Antibody substitutions at an interface with methylmalonyl-CoA epimerase

The target is methylmalonyl-CoA epimerase from Gemmatimonadota.

Target sequence: MSERTLDHVGIAVPSLDEAIATWAALTEGPAAGRETVLDQGVEVVFVGSGHGRVELLAPTRADSPIARFLDRRGPGLHHLCYRVPDLRSALAAHASAGFELIDLEPRRGTHDHLVAFLHPRTSGGVLVELLEKRDRTVSAI

Starting antibody Fv, with heavy (H:) and light (L:) chains each numbered sequentially: VH: QVQLVQSGAEVKKPGASVKVSCKAFGYDFDDYDMHWVRQAPGQGLEWVGWIDLWYDITRYAQKFQGRVTMTRDTSISTAYMELSRLRSDDTAVYYCARALSPTDWRTIGYWGQGTMVTVSS VL: DIQMTQSPSSVSASVGDRVTIACQASQSSKKELNWYQQRPGKAPQLLIYKASSLQSGVPSRFSGSGSGTDFTLTINSLQPEDFATYYCQQGDNIPWTFGGGTKLEIK

Folding the sequences together gives this model.
Amino acid sequence: MSERTLDHVGIAVPSLDEAIATWAALTEGPAAGRETVLDQGVEVVFVGSGHGRVELLAPTRADSPIARFLDRRGPGLHHLCYRVPDLRSALAAHASAGFELIDLEPRRGTHDHLVAFLHPRTSGGVLVELLEKRDRTVSAI
Amino acid sequence: QVQLVQSGAEVKKPGASVKVSCKAFGYDFDDYDMHWVRQAPGQGLEWVGWIDLWYDITRYAQKFQGRVTMTRDTSISTAYMELSRLRSDDTAVYYCARALSPTDWRTIGYWGQGTMVTVSS
Amino acid sequence: DIQMTQSPSSVSASVGDRVTIACQASQSSKKELNWYQQRPGKAPQLLIYKASSLQSGVPSRFSGSGSGTDFTLTINSLQPEDFATYYCQQGDNIPWTFGGGTKLEIK
Repeated sequence: MSERTLDHVGIAVPSLDEAIATWAALTEGPAAGRETVLDQGVEVVFVGSGHGRVELLAPTRADSPIARFLDRRGPGLHHLCYRVPDLRSALAAHASAGFELIDLEPRRGTHDHLVAFLHPRTSGGVLVELLEKRDRTVSAI
Repeated sequence: QVQLVQSGAEVKKPGASVKVSCKAFGYDFDDYDMHWVRQAPGQGLEWVGWIDLWYDITRYAQKFQGRVTMTRDTSISTAYMELSRLRSDDTAVYYCARALSPTDWRTIGYWGQGTMVTVSS
Repeated sequence: DIQMTQSPSSVSASVGDRVTIACQASQSSKKELNWYQQRPGKAPQLLIYKASSLQSGVPSRFSGSGSGTDFTLTINSLQPEDFATYYCQQGDNIPWTFGGGTKLEIK
């Protein structure tokens, strides 16, 4: 059984434009992959590359989960994301092991990857995202 | 002081729907799960389900799956339970009840005053 | 579903008596066992959580004990305000389930 790869750290910010400069300096990496996720009311951008890159999340409307996070907890660390080879299998295994699922089934996330969240109260207060990567340019063959 | 204030009594015909509201006071509304529990006249307590108010996720007892919807409006600190396709054995007092703490959702800590729903033909 | 069997279904007692109410789960519990008091015409109130922890504001004459499948609520030196119905509830597995209740009546 291989160790999981950290895909990114998610950080809630009021505005992507202001946060990009800070995180580009801290990661010494470029911003890339800016995307709007309409059904979540957020816009995202990755800063840095490789494992442990930062995903900045900013709200696009007042009822966004990120807007609520910012209002109640301020800007800062939002979640950790680990890669898994088979998300449906990982969710079943974690549910059986006593983790509480936020998402019972995989859903589409940024860049068309499959994602699901685990509830932070069964992981020591940390919101954990699991991600199954998909090739953005070509369907898996 | 934690306080949960529910909407008034309802009388419904079989086949109708009812939506009960629960307004919260005295605490940070979306930090705690909200349970819904019912009690038929002269009977014990029956858990209907809960909603995680922060993540907007729900879990229902199997017997209510497909007939119950739990929602919330965080801007007015109000939770809702809607029960559809009512039948006479849905006649009960319906309670909203806040979890004991943000991390102890398995314990029901504080209860609303209850809403009587009567289903009669 | 975990069934909760509560006994007795009713008990008559006098002020000052010691009363014990039993609750049995159909499956072993990880101590997610809670007790509630319901006075006539009122909503339930939490007394005991996690089998033995006393909720804030609950008098020390109330105590809970047990593990596995067998749990007990004990009321020492009954007071007039203790005449009510008592319910146990398990929080181990969804759906949360309650015992059938024990009505405590004045003798």

All structures and binding effects here are computed predictions, and none has been measured.

Round 1 applies H:Asp33Trp/H:Tyr55Phe/H:Ile57Val to the starting design, our initial parent sequence. H:Asp33 forms a salt bridge with target Arg121, H:Tyr55 rests against target Ile102, His119, Pro120 and Leu127, and H:Ile57 also touches Ile102 (residues without a prefix are always the target's). The predicted consequence for complex formation is a large loss. The variant cannot be placed reliably on the target. Replacing a charge partner with a bulky ring is a plausible cause, but the three effects cannot be separated.

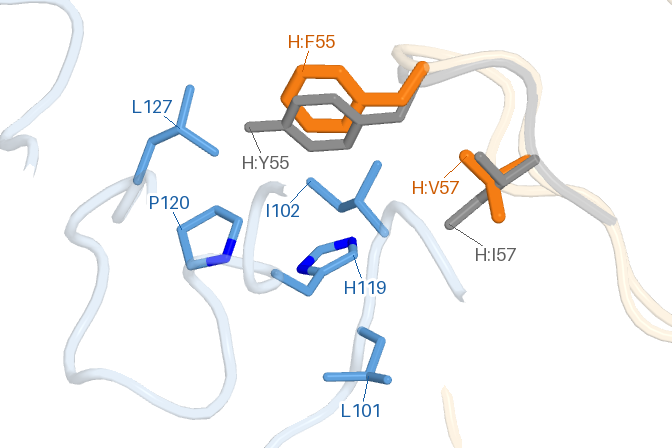
H:Tyr55Phe/H:Ile57Val laid onto the parent's pose, with old side chains gray, new ones orange, and target Leu101, Ile102, His119, Pro120 and Leu127 blue. The close-ups each come from a single predicted structure, whose polar contacts are dashed; the text follows the consensus of the predictions, so the two can differ.

Round 2 tests H:Arg59Lys/H:Trp105Val. H:Arg59 hydrogen-bonds to the backbone of target Leu101 and leans on Leu104, while H:Trp105 covers Glu100, Arg121 and Thr122. Our calculations indicate that the pair strongly disfavors complex formation, and they yield no dependable structure. Lysine keeps the charge but lacks arginine's reach and hydrogen-bonding geometry, and valine offers much less surface than tryptophan, so either could contribute.

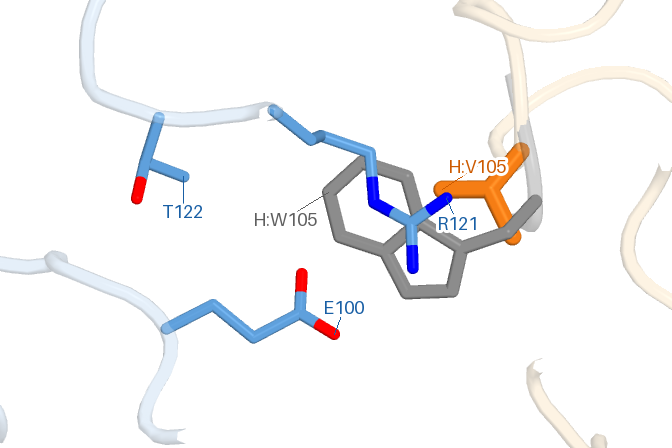
H:Trp105Val beside target Glu100, Arg121 and Thr122.

Round 3 combines H:Trp54Glu/H:Trp105Pro. H:Trp54 lies against the target's helical residues Arg68, Phe69, Arg72 and Arg73, with a backbone hydrogen bond to Arg68, and H:Trp105 covers the loop patch around Arg121. Predicted binding deteriorates sharply, leaving the new contacts uncertain. Glutamate might seem suited to an arginine-rich helix, but its charge apparently cannot make up for removing both indole rings.

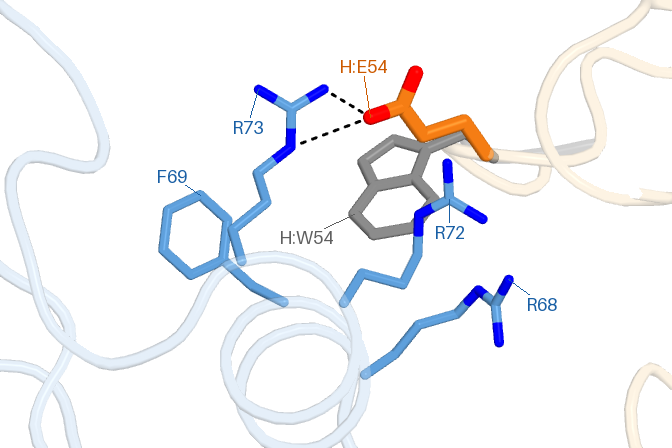
H:Trp54Glu beside target Arg68, Phe69, Arg72 and Arg73.

Round 4 introduces H:Asp30Glu/H:Trp50Tyr/H:Pro102Thr. H:Asp30 pairs with target Arg72, H:Trp50 only grazes Glu100 and Arg121, and H:Pro102 brushes Arg121. Modelled target engagement is comparable to that of the parent sequence, which is retained. H:Glu30 forms salt bridges with Arg68 and Arg72, H:Tyr50 hydrogen-bonds to Glu100, and H:Thr102 has no lasting contact. The added polar contacts may only repay the cost of shedding water and ordering side chains.

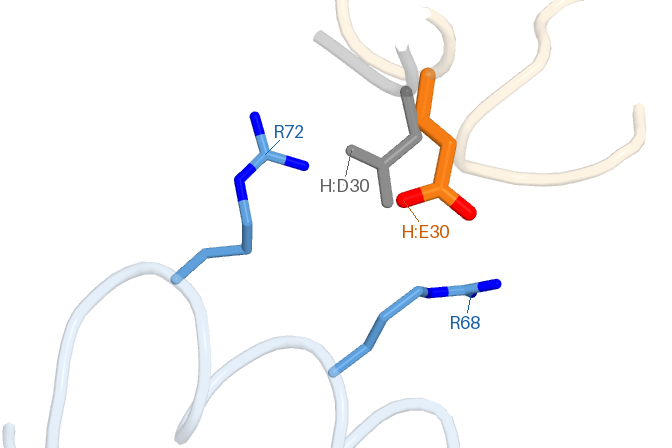
H:Asp30Glu with target Arg68 and Arg72.

Round 5 makes H:Asp33Gln/H:Arg59Leu, at the residues that pair with target Arg121 and contact Leu101 and Leu104, respectively. The computed result for complex formation is a loss, with no trustworthy bound arrangement. Glutamine cannot form a salt bridge and leucine's side chain cannot donate a hydrogen bond, so either missing interaction may be responsible.

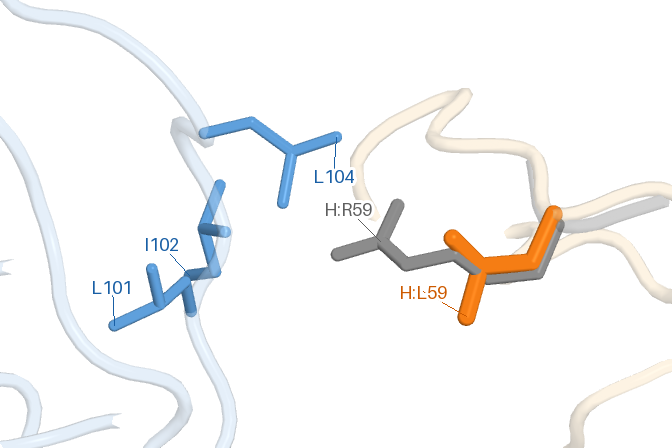
H:Arg59Leu laid onto the parent's pose, near target Leu101, Ile102 and Leu104.

Round 6 tests H:Asp31Glu alone. The aspartate forms salt bridges with target Arg72 and Arg73. Our calculations indicate that the substitution favors complex formation, and this variant becomes the parent sequence. H:Glu31 has the same partners, so the contacts alone do not explain the gain. Its extra methylene may let the carboxylate meet them with less strain.

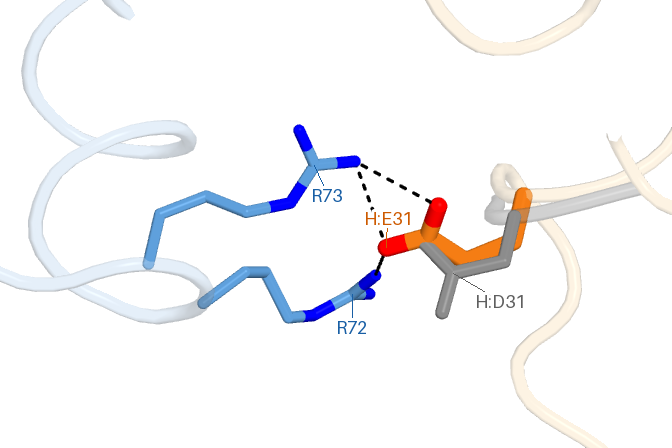
H:Asp31Glu with target Arg72 and Arg73.

Round 7 makes L:Ala51Val in CDR-L2, where the alanine has no persistent contact with the target. Predicted binding remains comparable, and the substitution is not kept. The valine likewise stays out of the interface, which probably explains its neutrality. Elsewhere the model shows H:Trp54 regaining contact with target Arg73, without a net benefit.

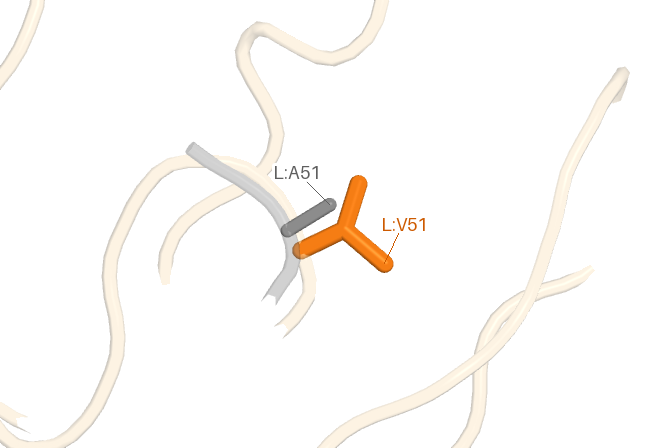
L:Ala51Val, with no target residue near enough to draw.

Round 8 combines H:Tyr55Phe/H:Ile57Phe/H:Trp105Pro. In the current parent sequence, H:Tyr55 touches target Ile102, His119 and Pro120, H:Ile57 touches Ile102, and H:Trp105 covers Glu100, Arg121 and Thr122. Modelled target engagement improves, and all three substitutions are carried forward. H:Phe55 keeps the tyrosine's contacts and reaches Leu127, H:Phe57 spans Ile102 and His119, and H:Pro105 rests only on Arg121. Better aromatic packing in CDR-H2 may outweigh the smaller footprint in CDR-H3, although the gain belongs to the combination.

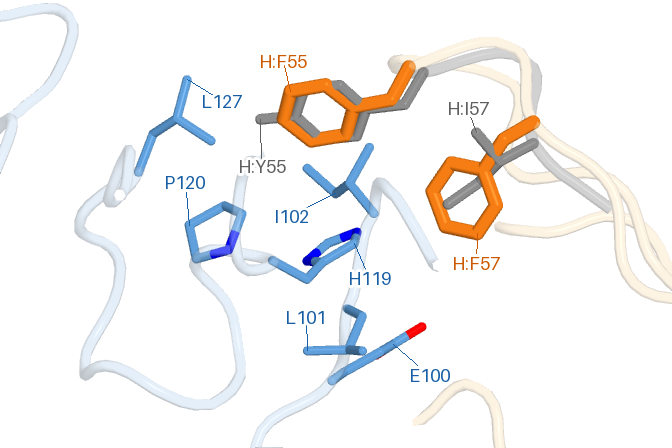
H:Tyr55Phe/H:Ile57Phe among target Glu100, Leu101, Ile102, His119, Pro120 and Leu127.

Round 9 introduces H:Asp30Tyr/H:Trp54Ser/H:Arg59Ile. H:Asp30 now pairs with target Arg68 and Arg72, H:Trp54 lies along the same helix, and H:Arg59 contacts Leu101 and Leu104. The predicted consequence is a large loss in complex formation, and no reliable placement emerges. A negative charge, a broad ring and a hydrogen-bond donor disappear together, probably weakening the hold on both helix and loop.

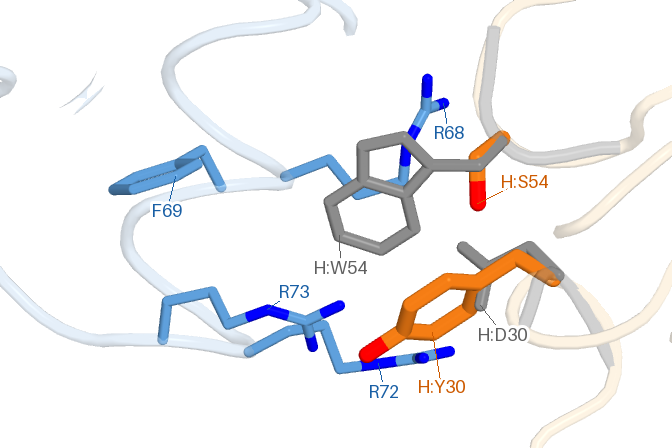
H:Trp54Ser/H:Asp30Tyr laid onto the parent's pose, beside target Arg68, Phe69, Arg72 and Arg73.

Round 10 tests H:Asp28Gly/H:Asp33Ser/H:Arg59Ile. H:Asp28 rests against target Arg72, H:Asp33 pairs with Arg121, and H:Arg59 bonds to the Leu101 backbone. Our calculations indicate that this set strongly disfavors complex formation, and its contacts cannot be assigned. As in round 5, H:Asp33 and H:Arg59 are lost together, which suggests a shared cause, though glycine could also loosen CDR-H1.

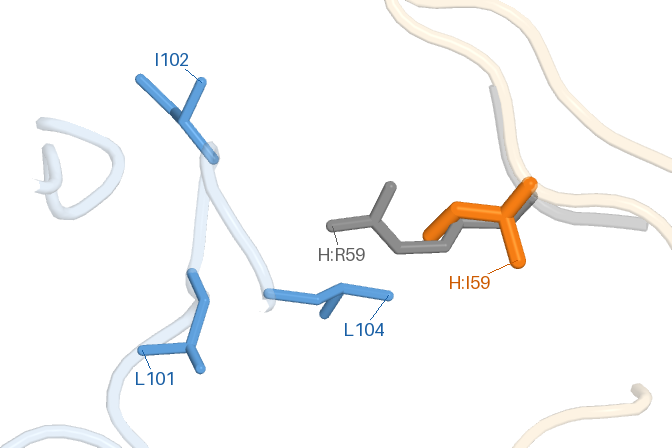
H:Arg59Ile laid onto the parent's pose, near target Leu101, Ile102 and Leu104.

Round 11 makes only H:Asp33Tyr, at the salt-bridge partner of target Arg121. Predicted binding deteriorates greatly, with no well-defined complex. This time the position is isolated. A short carboxylate appears to be needed opposite Arg121, a reading consistent with the earlier tryptophan, glutamine and serine variants, although tyrosine's bulk may add a penalty of its own.

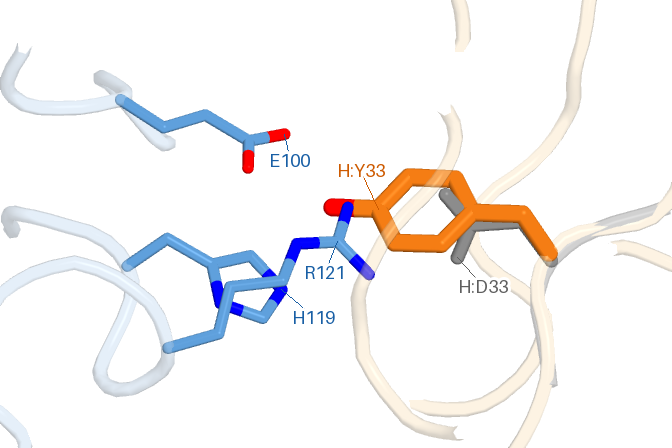
H:Asp33Tyr laid onto the parent's pose, near target Glu100, His119 and Arg121.

Round 12 combines H:Asp28Arg/H:Trp54Asp/H:Thr103Ala. H:Asp28 touches target Arg72, H:Trp54 covers Phe69 and the surrounding arginines, and H:Thr103 just brushes Arg121. Modelled target engagement falls far below that of the parent sequence, and the bound geometry is uncertain. The new arginine may repel the basic helix, and, as in round 3, an acid probably cannot replace the packing surface of H:Trp54.

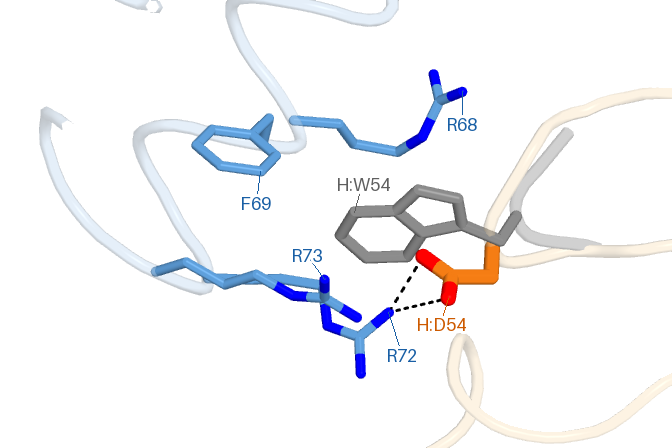
H:Trp54Asp beside target Arg68, Phe69, Arg72 and Arg73.

Round 13 tests H:Phe57Leu, where the ring sits against target Ile102 and His119. The computed consequence for complex formation is a large loss, with no dependable pose to inspect. Hydrophobicity alone seems insufficient here, perhaps because a flat ring meets His119 better than a branched chain does. The earlier isoleucine at this position reaches only Ile102.

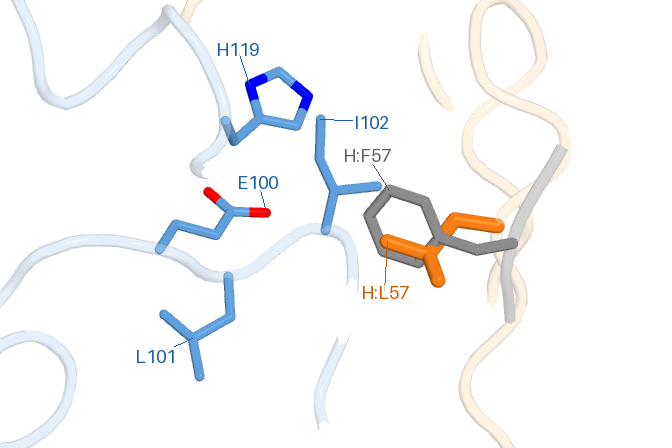
H:Phe57Leu with target Glu100, Leu101, Ile102 and His119.

Round 14 makes H:Asp52Gln. In the parent sequence, this aspartate hydrogen-bonds to target His119 and forms a salt bridge with Arg121. Our calculations indicate that the substitution strongly disfavors complex formation, and the variant cannot be positioned with confidence. Glutamine can still hydrogen-bond, but it is neutral and longer, so charge, compact fit or both probably matter.

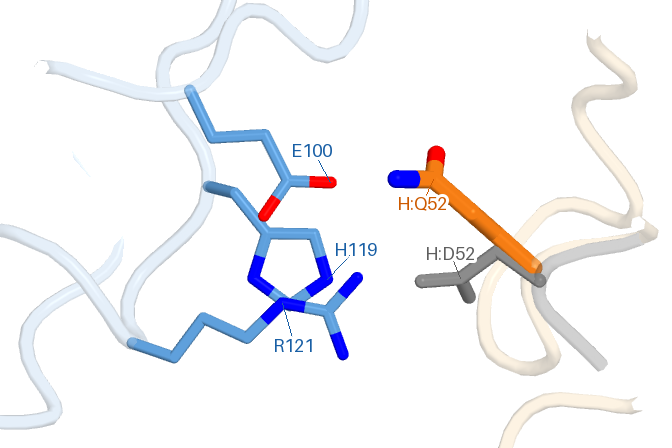
H:Asp52Gln laid onto the parent's pose, near target Glu100, His119 and Arg121.

Round 15 introduces H:Pro102Lys/H:Pro105Trp in CDR-H3. H:Pro102 makes a backbone hydrogen bond to target Arg121, and H:Pro105 rests on the same residue. Predicted binding improves, and the variant becomes the parent sequence. H:Lys102 only grazes Arg121, while the restored H:Trp105 again covers Glu100, Arg121 and Thr122. The recovered packing is a plausible explanation, but neither substitution is tested alone.

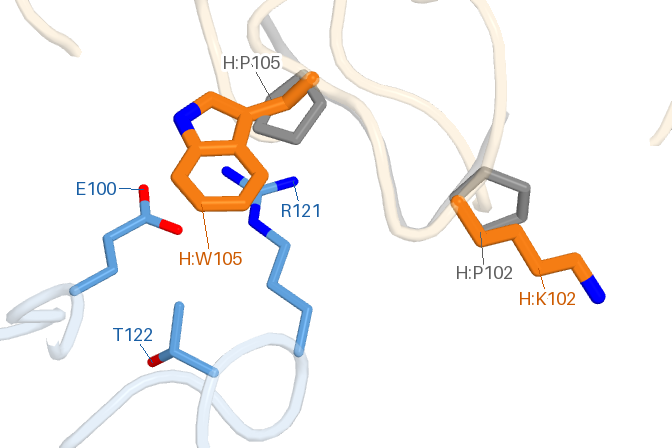
H:Pro102Lys/H:Pro105Trp beside target Glu100, Arg121 and Thr122.

Round 16 tests H:Phe57Trp, at the ring contacting target Ile102 and His119. Modelled target engagement is greatly reduced, so phenylalanine stays. The antibody adopts a different pose, with H:Trp57 against target Phe69, Arg72 and Arg73. The larger ring probably does not fit the original site, and its new contacts reflect a shifted interface.

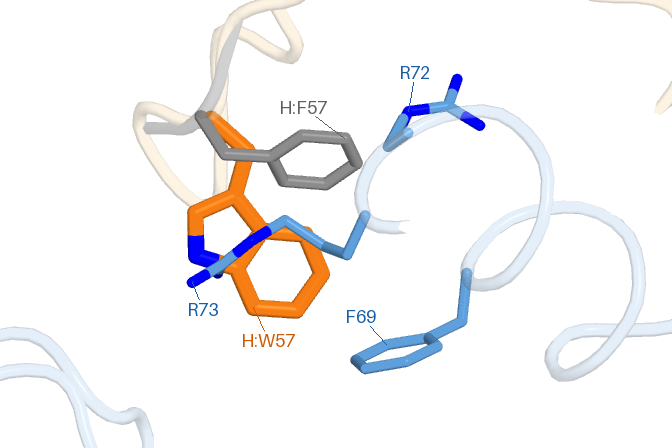
H:Phe57Trp with the parent laid onto the variant's pose, beside target Phe69, Arg72 and Arg73.

The best design overall comes from round 15. It differs from the start by H:Asp31Glu/H:Tyr55Phe/H:Ile57Phe/H:Pro102Lys, ranks far above it in predicted binding, and has a confidently modelled interface.

Final sequence: VH: QVQLVQSGAEVKKPGASVKVSCKAFGYDFDEYDMHWVRQAPGQGLEWVGWIDLWFDFTRYAQKFQGRVTMTRDTSISTAYMELSRLRSDDTAVYYCARALSKTDWRTIGYWGQGTMVTVSS VL: DIQMTQSPSSVSASVGDRVTIACQASQSSKKELNWYQQRPGKAPQLLIYKASSLQSGVPSRFSGSGSGTDFTLTINSLQPEDFATYYCQQGDNIPWTFGGGTKLEIK

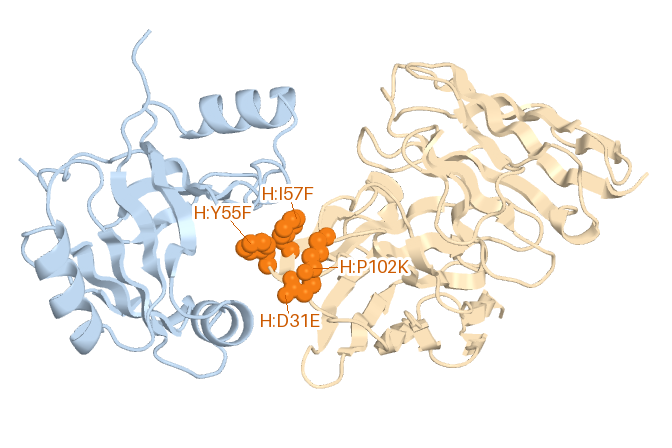
The whole final complex, with the target pale blue, the antibody pale orange, and side chains that differ from the start as orange spheres.

Against this target, the predictions favor a heavy-chain surface that combines acids with aromatic rings. At the target helix, they favor H:Asp30 and H:Glu31 opposite Arg68, Arg72 and Arg73, with H:Trp54 lying across those residues and Phe69. Glutamate is preferred to aspartate at H:31, whereas either acid appears acceptable at H:30.

At the target loops, they favor the short acids H:Asp33 and H:Asp52 around Arg121, and phenylalanines at H:55 and H:57 against Ile102 and His119. H:Arg59 supplies hydrogen bonds to the backbone of Leu101 and Ile102, and H:Trp105 spreads over Glu100, Arg121 and Thr122, although proline there is tolerated in one combination.

Single substitutions give the clearest predicted warnings: avoid trading H:Asp33 or H:Asp52 for larger neutral residues, and avoid both leucine and tryptophan at H:57. Replacing H:Trp54 or H:Arg59 also accompanies a predicted loss every time, though always alongside other substitutions, so the case for keeping them is less direct.